The binder covered a largely nonpolar face of a bacterial cupin domain-containing protein, made of several β-strands and the loops and helical residues beside them. The binder was an 86-residue minibinder that met this surface with its third and fourth helices.

Target sequence: MLRITIPPKKKLEIHKHPEINAGVLLSGALTVISEKNDTLYLKKGDPIVELVNTWHYGENEGDIPAEIIVFYAGIEGIPITVLKH

Starting binder sequence: GHMTLAEALRLFNLFKTDREEFRREARRVLEEIGDNPERVRYTILQMGVLLAMYIARNSPDIDRDIDKLEEFMDAFMAIAREHLNR

The two are predicted to dock like this:
């Protein structure tokens, strides 16, 4: 479990972090783009969970920092399972 | 099978108020889930997401409550490892 700050006008390249299973937006706003080019606009308290198995990136298009809590893979050799819809 | 918000909050509140009861209840919940590592990991992930969403939406001090959530998740995962290695 890790806290991440995305400064204004900056991106988090989610696809470069395959160990991340899910996240929750704690403050600010975030635009999340999937590998299928679906766009999701997140607000405070919204989760970032796997919709189509992979997310490409999240971008803070706003003027304040976006704060996110992310959940990593695994307990000691336990396989990664993502939340599914 | 799915962790509910009410169940997650009960465990989280026990962690904050009574660590011995928290450990006892955490072990009881893990025994009800069983020995499948994927089911245990899924439940831990679901619990973390539910609690973080609740904190973000309802907490007057998100930073403090997220700090406590980190401690709670670490403690629960330690008990889960013991459960799976028994």
């Amino acid at each position: 479990m890790l806290r991440i700050t995305i400064p204004p006008k900056k991106k988090l390249e989610i696809h470069k972090h395959p160990e991340i299973n899910a996240g929750v937006l704690l403050s600010g706003a975030l635009t999340v783009i999937s590998e299928k080019n679906d766009t999701l606009y997140l607000k405070k308290g919204d989760p970032i969970v796997e919709l189509v198995n992979t997310w490409h990136y999240g971008e803070n298009e706003g003027d304040i920092p976006a704060e996110i809590i992310v959940f990593y893979a695994g307990i000691e050799g336990i396989p990664i399972t993502v939340l599914k819809h | 099978g799915h962790m509910t918000l009410a169940e997650a909050l009960r465990l989280f509140n026990l962690f904050k108020t009574d660590r011995e009861e928290f450990r006892r209840e955490a072990r009881r919940v893990l025994e009800e889930i069983g020995d499948n590592p994927e089911r245990v990991r899924y439940t831990i992930l679901q619990m973390g997401v539910l609690l973080a969403m609740y904190i973000a939406r309802n907490s007057p001090d998100i930073d403090r409550d997220i700090d406590k959530l980190e401690e709670f998740m670490d403690a629960f995962m330690a008990i889960a490892r013991e459960h799976l290695n028994r």

Every structure and every effect on binding described here was predicted by computation, not measured. Each variant was made from, and compared with, the best design so far, called the template.

## Variant 1: position 67

The first mutation put tyrosine in place of Asp67, a helix 4 residue that formed a salt bridge with target Arg3. Computed binding stayed about level, and the starting design remained the template. The tyrosine found no lasting partner, so the salt bridge it removed had probably contributed little.

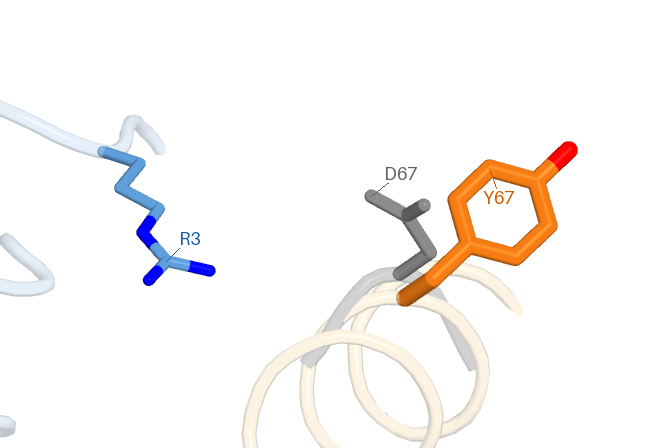
Tyrosine (orange) in place of binder Asp67 (gray), with target Arg3 (blue). The close-ups each come from a single predicted structure, whose polar contacts are dashed; some don't hold up in repeat predictions, and the text doesn't count them.

## Variant 2: position 48

Glutamine went in place of Gly48, which lay in helix 3 and only grazed target Phe71. The variant was a better predicted binder and became the template. Gln48 rested against target Met1 and Phe71, and binder Met73 also reached Met1, although binder Leu45 left Phe71. The longer side chain probably filled space that glycine had left empty.

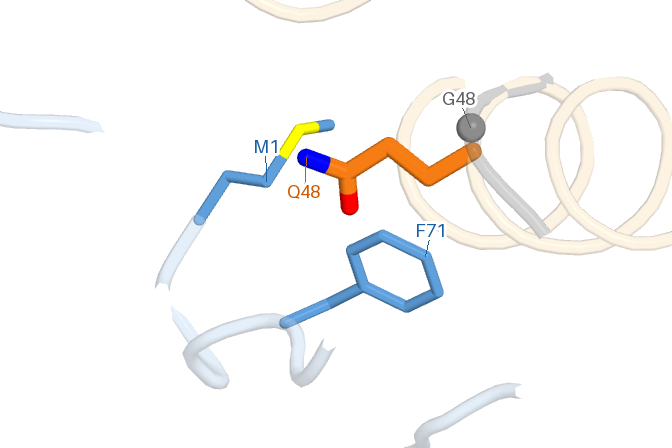
Glutamine in place of Gly48, with target Met1 and Phe71.

## Variant 3: position 38

Aspartate was tried in place of Glu38, a helix 3 residue that brushed target Thr81. The ranking hardly moved, and the template was kept. Asp38 skimmed target Val82 and Leu83, suggesting that the length of the acid mattered little in so loose a contact.

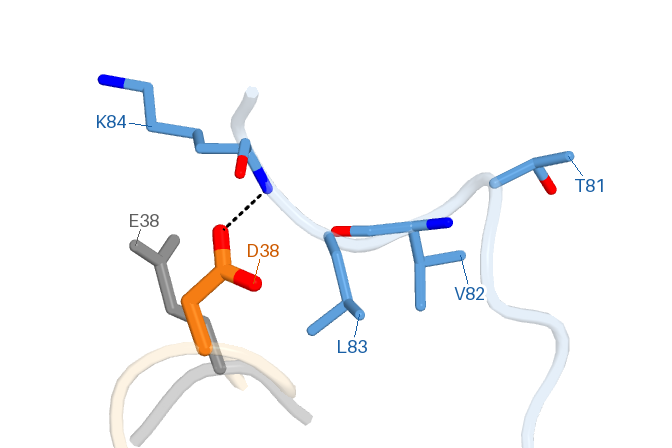
Aspartate in place of Glu38, with target Thr81, Val82, Leu83 and Lys84.

## Variant 4: position 67

This variant had tryptophan in place of Asp67, which had no stable target contact in the current template. It ranked about the same and was not adopted. Like tyrosine before it, tryptophan failed to settle on the target, so this position apparently offered a ring nothing to lie against.

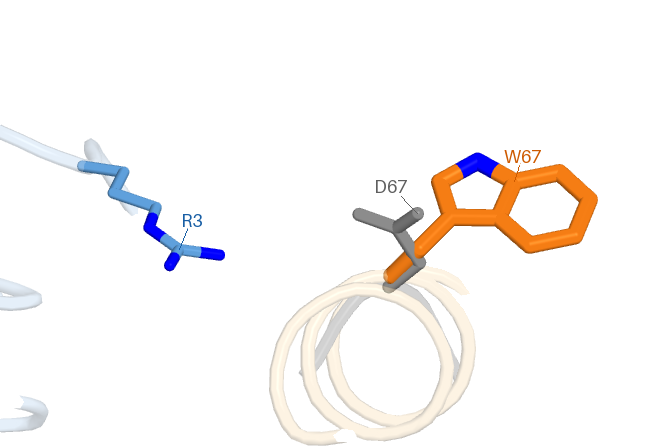
Tryptophan in place of Asp67, with target Arg3.

## Variant 5: positions 53 and 67

Tryptophan in place of Met53 came with glutamate in place of Asp67. Met53, in helix 3, lay against target Val24 and Pro47, while Asp67 lacked a steady partner. Computed binding fell sharply, and both mutations were dropped. The binder could no longer be placed on the target with confidence, leaving no contacts to interpret. Since position 67 had tolerated larger changes, the likelier cause was a bulky indole where flexible methionine had fitted.

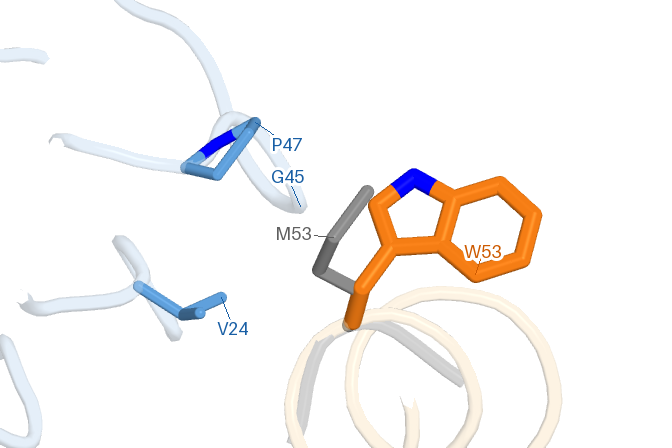
Tryptophan in place of Met53, with target Val24, Gly45 and Pro47.

## Variant 6: positions 45 and 48

Helix 3 received alanine in place of Leu45, which touched target Asn21, and glycine in place of Gln48, which touched target Met1 and Phe71. The pair ranked lower and was discarded. Ala45 had no stable contact, Gly48 scarcely reached Phe71, and the binder shifted, losing contacts with target Ile75, Leu26 and Met1. Undoing the earlier gain at position 48 probably accounted for some of the decline; the alanine's share was not isolated.

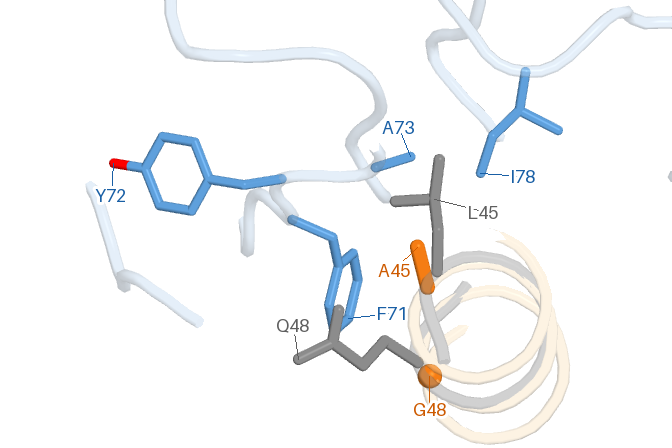
Alanine in place of Leu45 and glycine in place of Gln48, with the old binder laid onto the new pose beside target Phe71, Tyr72, Ala73 and Ile78.

## Variant 7: positions 38 and 52

Phenylalanine in place of Glu38 was combined with glycine in place of Ala52. Glu38 lightly touched target Thr81, and Ala52, in helix 3, sat on target Val24. The result was a poorer predicted binder, so the template stood. Phe38 found no steady partner, and Gly52 only brushed target Val24 and Phe71. Losing the alanine methyl may have loosened both the packing and the helix, but neither mutation was tested alone.

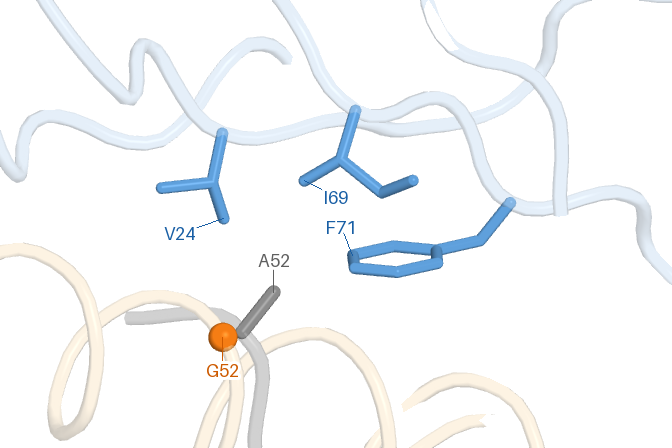
Glycine in place of Ala52, with target Val24, Ile69 and Phe71.

## Variant 8: positions 62 and 69

Helix 4 received tyrosine in place of Ile62, which lay on target Leu26, and phenylalanine in place of Leu69, which lay on target Met1. Computed binding went up, and both mutations entered the template. Tyr62 kept the Leu26 contact, reached target Ser27 and Glu67, and hydrogen-bonded to both. Phe69 spread across target Met1, Ile69 and Phe71. Elsewhere, binder Asp67 regained its salt bridge with target Arg3, and binder Gln48 lost touch with Met1. Each ring seemed suited to its surroundings, one partly polar and the other nonpolar, though this variant could not divide the credit.

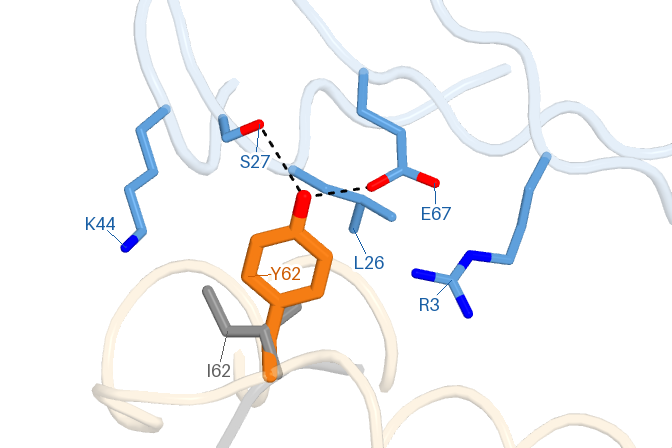
Tyrosine in place of Ile62, with target Arg3, Leu26, Ser27, Lys44 and Glu67.

## Variant 9: position 66

Leucine went in place of Ile66, a helix 4 residue resting on target Arg3 and Leu26. Predicted binding was essentially unchanged, and isoleucine stayed. Leucine touched the same target residues, so the two isomers apparently filled the space about equally well.

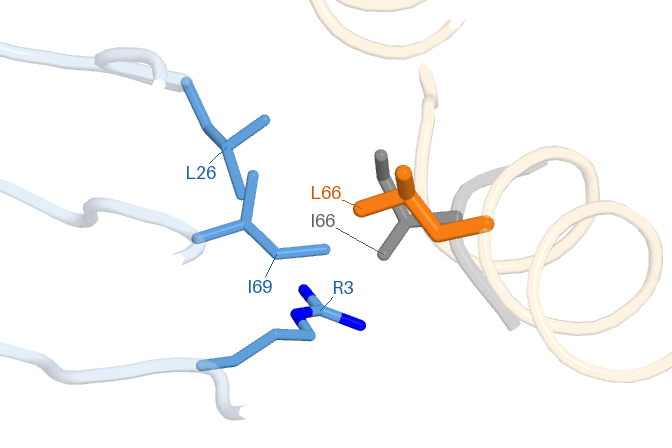
Leucine in place of Ile66, with target Arg3, Leu26 and Ile69.

## Variant 10: positions 37 and 62

Glutamate in place of Pro37 accompanied arginine in place of Tyr62. The proline, in helix 3, touched target Val82, and the tyrosine engaged target Leu26, Ser27 and Glu67. This variant ranked lower and was set aside. Glu37 met target Ile78 instead. Arg62 stayed on Leu26 and hydrogen-bonded to its backbone, but lost Ser27 and Glu67. Either the lost proline packing or the lost tyrosine bonds could have been responsible.

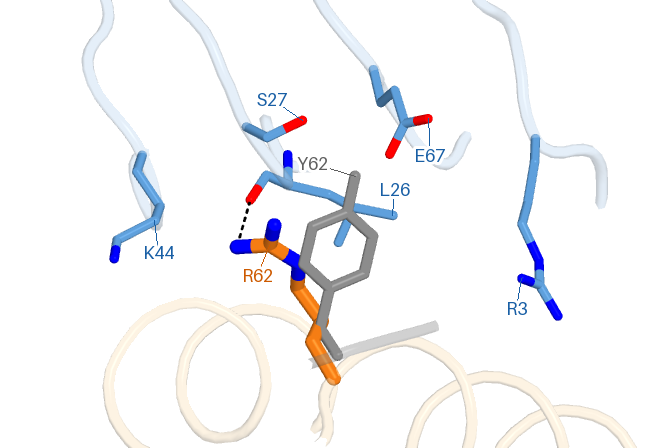
Arginine in place of Tyr62, with target Arg3, Leu26, Ser27, Lys44 and Glu67.

## Variant 11: positions 38 and 69

The mutations were arginine in place of Glu38 and valine in place of Phe69. In this template Glu38 lay against target Leu83 and Lys84 and hydrogen-bonded to the backbone of Lys84 and His85, while Phe69 covered target Met1, Ile69 and Phe71. Computed binding went down, and neither was kept. Arg38 made no lasting contact, and Val69 reached only Met1. Reversing the charge near a lysine and shrinking a nonpolar side chain were both plausible causes.

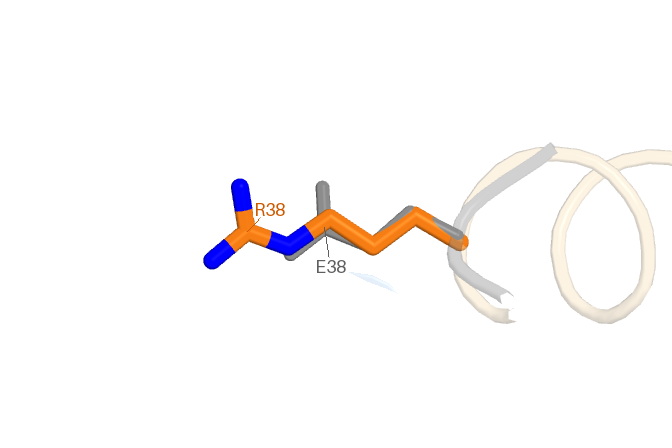
Arginine in place of Glu38, with the old binder laid onto the new pose and no target residue near enough to draw.

## Variant 12: position 62

Phenylalanine in place of Tyr62 removed just the hydroxyl from a side chain that touched target Leu26 and hydrogen-bonded to target Ser27 and Glu67. The variant was a poorer predicted binder, so tyrosine stayed. Phe62 retained only the Leu26 contact. This pointed to the hydroxyl and its hydrogen bonds as an important part of the tyrosine's contribution.

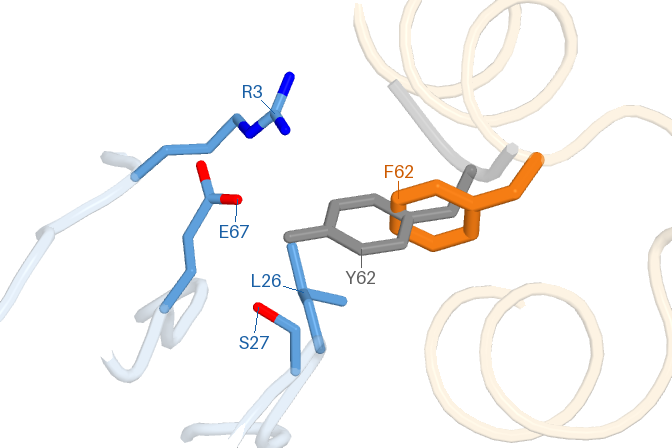
Phenylalanine in place of Tyr62, with target Arg3, Leu26, Ser27 and Glu67.

## Variant 13: position 70

Methionine was tried in place of Glu70, which leaned on target Met1 from helix 4. It ranked alongside the template and was not carried forward. Met70 touched target Arg3 and Ile69 as well as Met1, but the wider contact brought no clear predicted benefit.

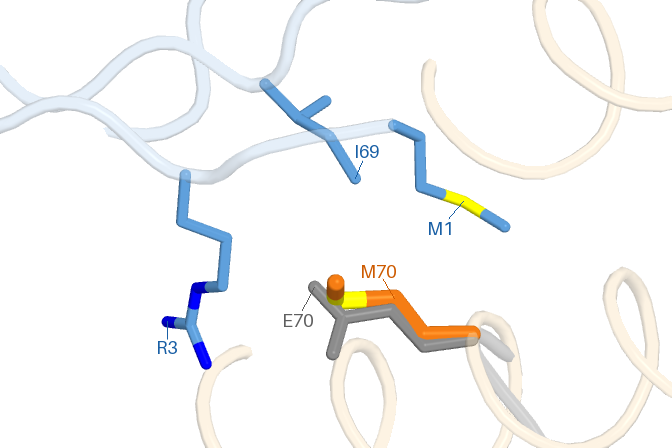
Methionine in place of Glu70, with target Met1, Arg3 and Ile69.

## Variant 14: positions 52 and 62

Glycine in place of Ala52, which sat on target Val24, was paired with arginine in place of Tyr62, the partner of target Leu26, Ser27 and Glu67. The combination ranked lower and was rejected. Gly52 hardly reached Val24. Arg62 again bonded to the Leu26 backbone, this time with its positive charge near target Lys44. Repulsion may have added to the lost packing and hydrogen bonds, although the effects could not be separated.

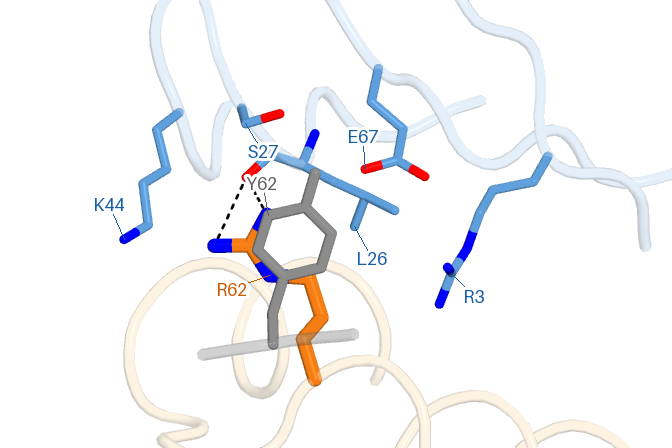
Arginine in place of Tyr62, shown among target Arg3, Leu26, Ser27, Lys44 and Glu67.

## Variant 15: position 57

Asparagine went in place of Arg57, a helix 3 residue that lay against target Gly45 and hydrogen-bonded to its backbone. Computed binding held steady, and the template was unchanged. Asn57 only skimmed target Lys44 and Gly45. The arginine's hydrogen bond therefore seemed dispensable, perhaps because water could replace it.

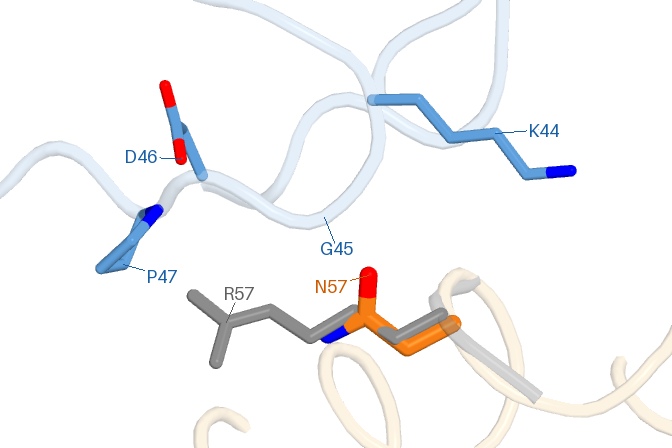
Asparagine in place of Arg57, with target Lys44, Gly45, Asp46 and Pro47.

## Variant 16: positions 37 and 66

This variant carried glutamate in place of Pro37, which touched target Val82, and leucine in place of Ile66, which touched target Arg3 and Leu26. Predicted binding declined, and the pair was dropped. Leu66 kept those partners, but Glu37 had none, and binder Asp67 lost its salt bridge with Arg3. Because the leucine alone had been neutral, replacing the proline was the likelier cause, possibly through lost packing or backbone rigidity.

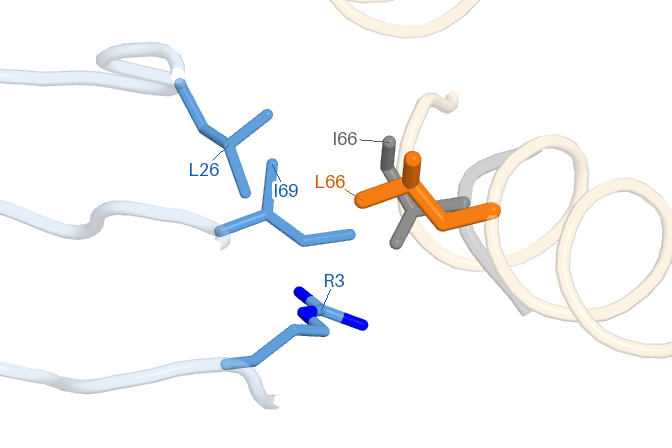
Leucine in place of Ile66, beside target Arg3, Leu26 and Ile69.

## Variant 17: position 69

Tyrosine in place of Phe69 added a hydroxyl to the ring covering target Met1, Ile69 and Phe71. The result was a far poorer predicted binder, and phenylalanine was retained. Tyr69 lost Phe71, while binder Tyr62 lost its hydrogen bond to target Ser27 and its packing against target Ser27 and Glu67. The hydroxyl probably fitted badly in this nonpolar patch, disturbing contacts further along helix 4.

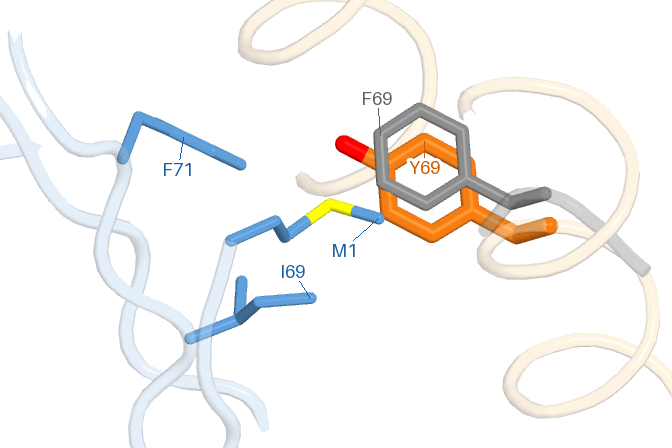
Tyrosine in place of Phe69, with target Met1, Ile69 and Phe71.

## Variant 18: position 70

Leucine was put in place of Glu70, whose partner was target Met1. Computed binding went down, so glutamate stayed. Leu70 still touched Met1, and the contacts did not explain the decline. Loss of the charge alone was an unlikely reason, since methionine had been tolerated.

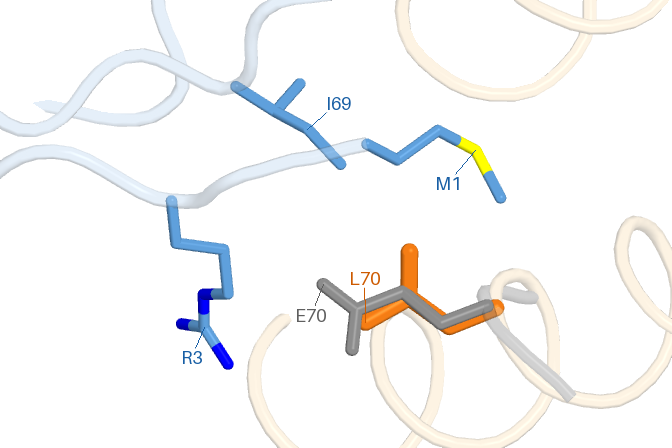
Leucine in place of Glu70, with target Met1, Arg3 and Ile69.

## Variant 19: position 41

Glycine went in place of Arg41, a helix 3 residue that in this template only grazed target Asn21, Gly74, Ile75 and Leu83. The variant ranked about level and was not adopted. Gly41 brushed Ile75, and binder Val40 settled against that residue. The arginine's loose contacts had apparently added little.

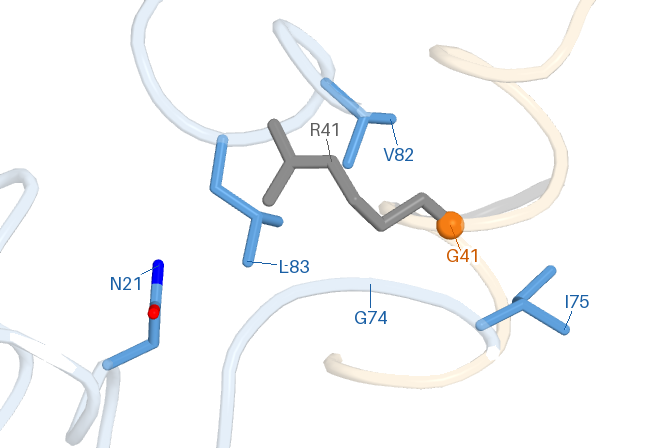
Glycine in place of Arg41, with target Asn21, Gly74, Ile75, Val82 and Leu83.

## The final design

The best design was variant 8, with glutamine in place of Gly48, tyrosine in place of Ile62 and phenylalanine in place of Leu69. It ranked far higher than the start, and its interface was predicted with confidence.

Final binder sequence: GHMTLAEALRLFNLFKTDREEFRREARRVLEEIGDNPERVRYTILQMQVLLAMYIARNSPDYDRDIDKFEEFMDAFMAIAREHLNR

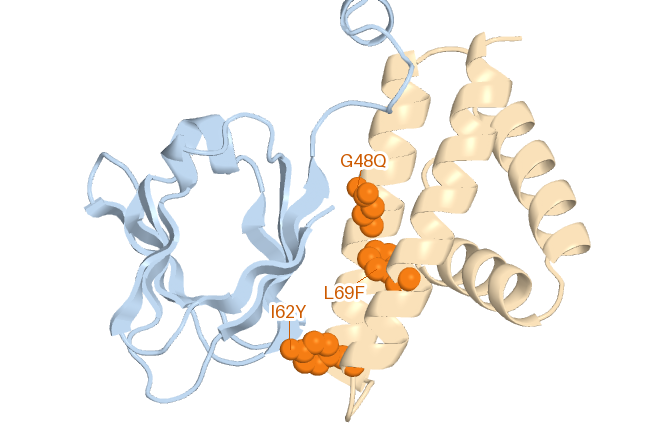
The final complex, with the target pale blue, the binder pale orange and the side chains that differ from the start as orange spheres.

The predictions favored a binder that covered the target's nonpolar face closely and met nearby polar residues with hydrogen bonds. Binder position 69 was best served by phenylalanine over target Met1, Ile69 and Phe71, and position 48 by glutamine reaching that same Phe71. Position 62 favored tyrosine, with its ring on target Leu26 and its hydroxyl available to target Ser27 and Glu67. Paired mutations suggested, less firmly, keeping binder Ala52 and Met53 over target Val24, and binder Pro37 and Glu38 beside the target's C-terminal residues. Binder positions 41, 57, 66 and 67 tolerated the single mutations tried.

The predictions weighed most clearly against adding a hydroxyl to the binder's ring at 69, removing the one at 62, or putting leucine at 70. On the weaker evidence of paired mutations, they also disfavored tryptophan at 53, glycine at 52, arginine at 62, glutamate at 37, and arginine at 38 combined with valine at 69.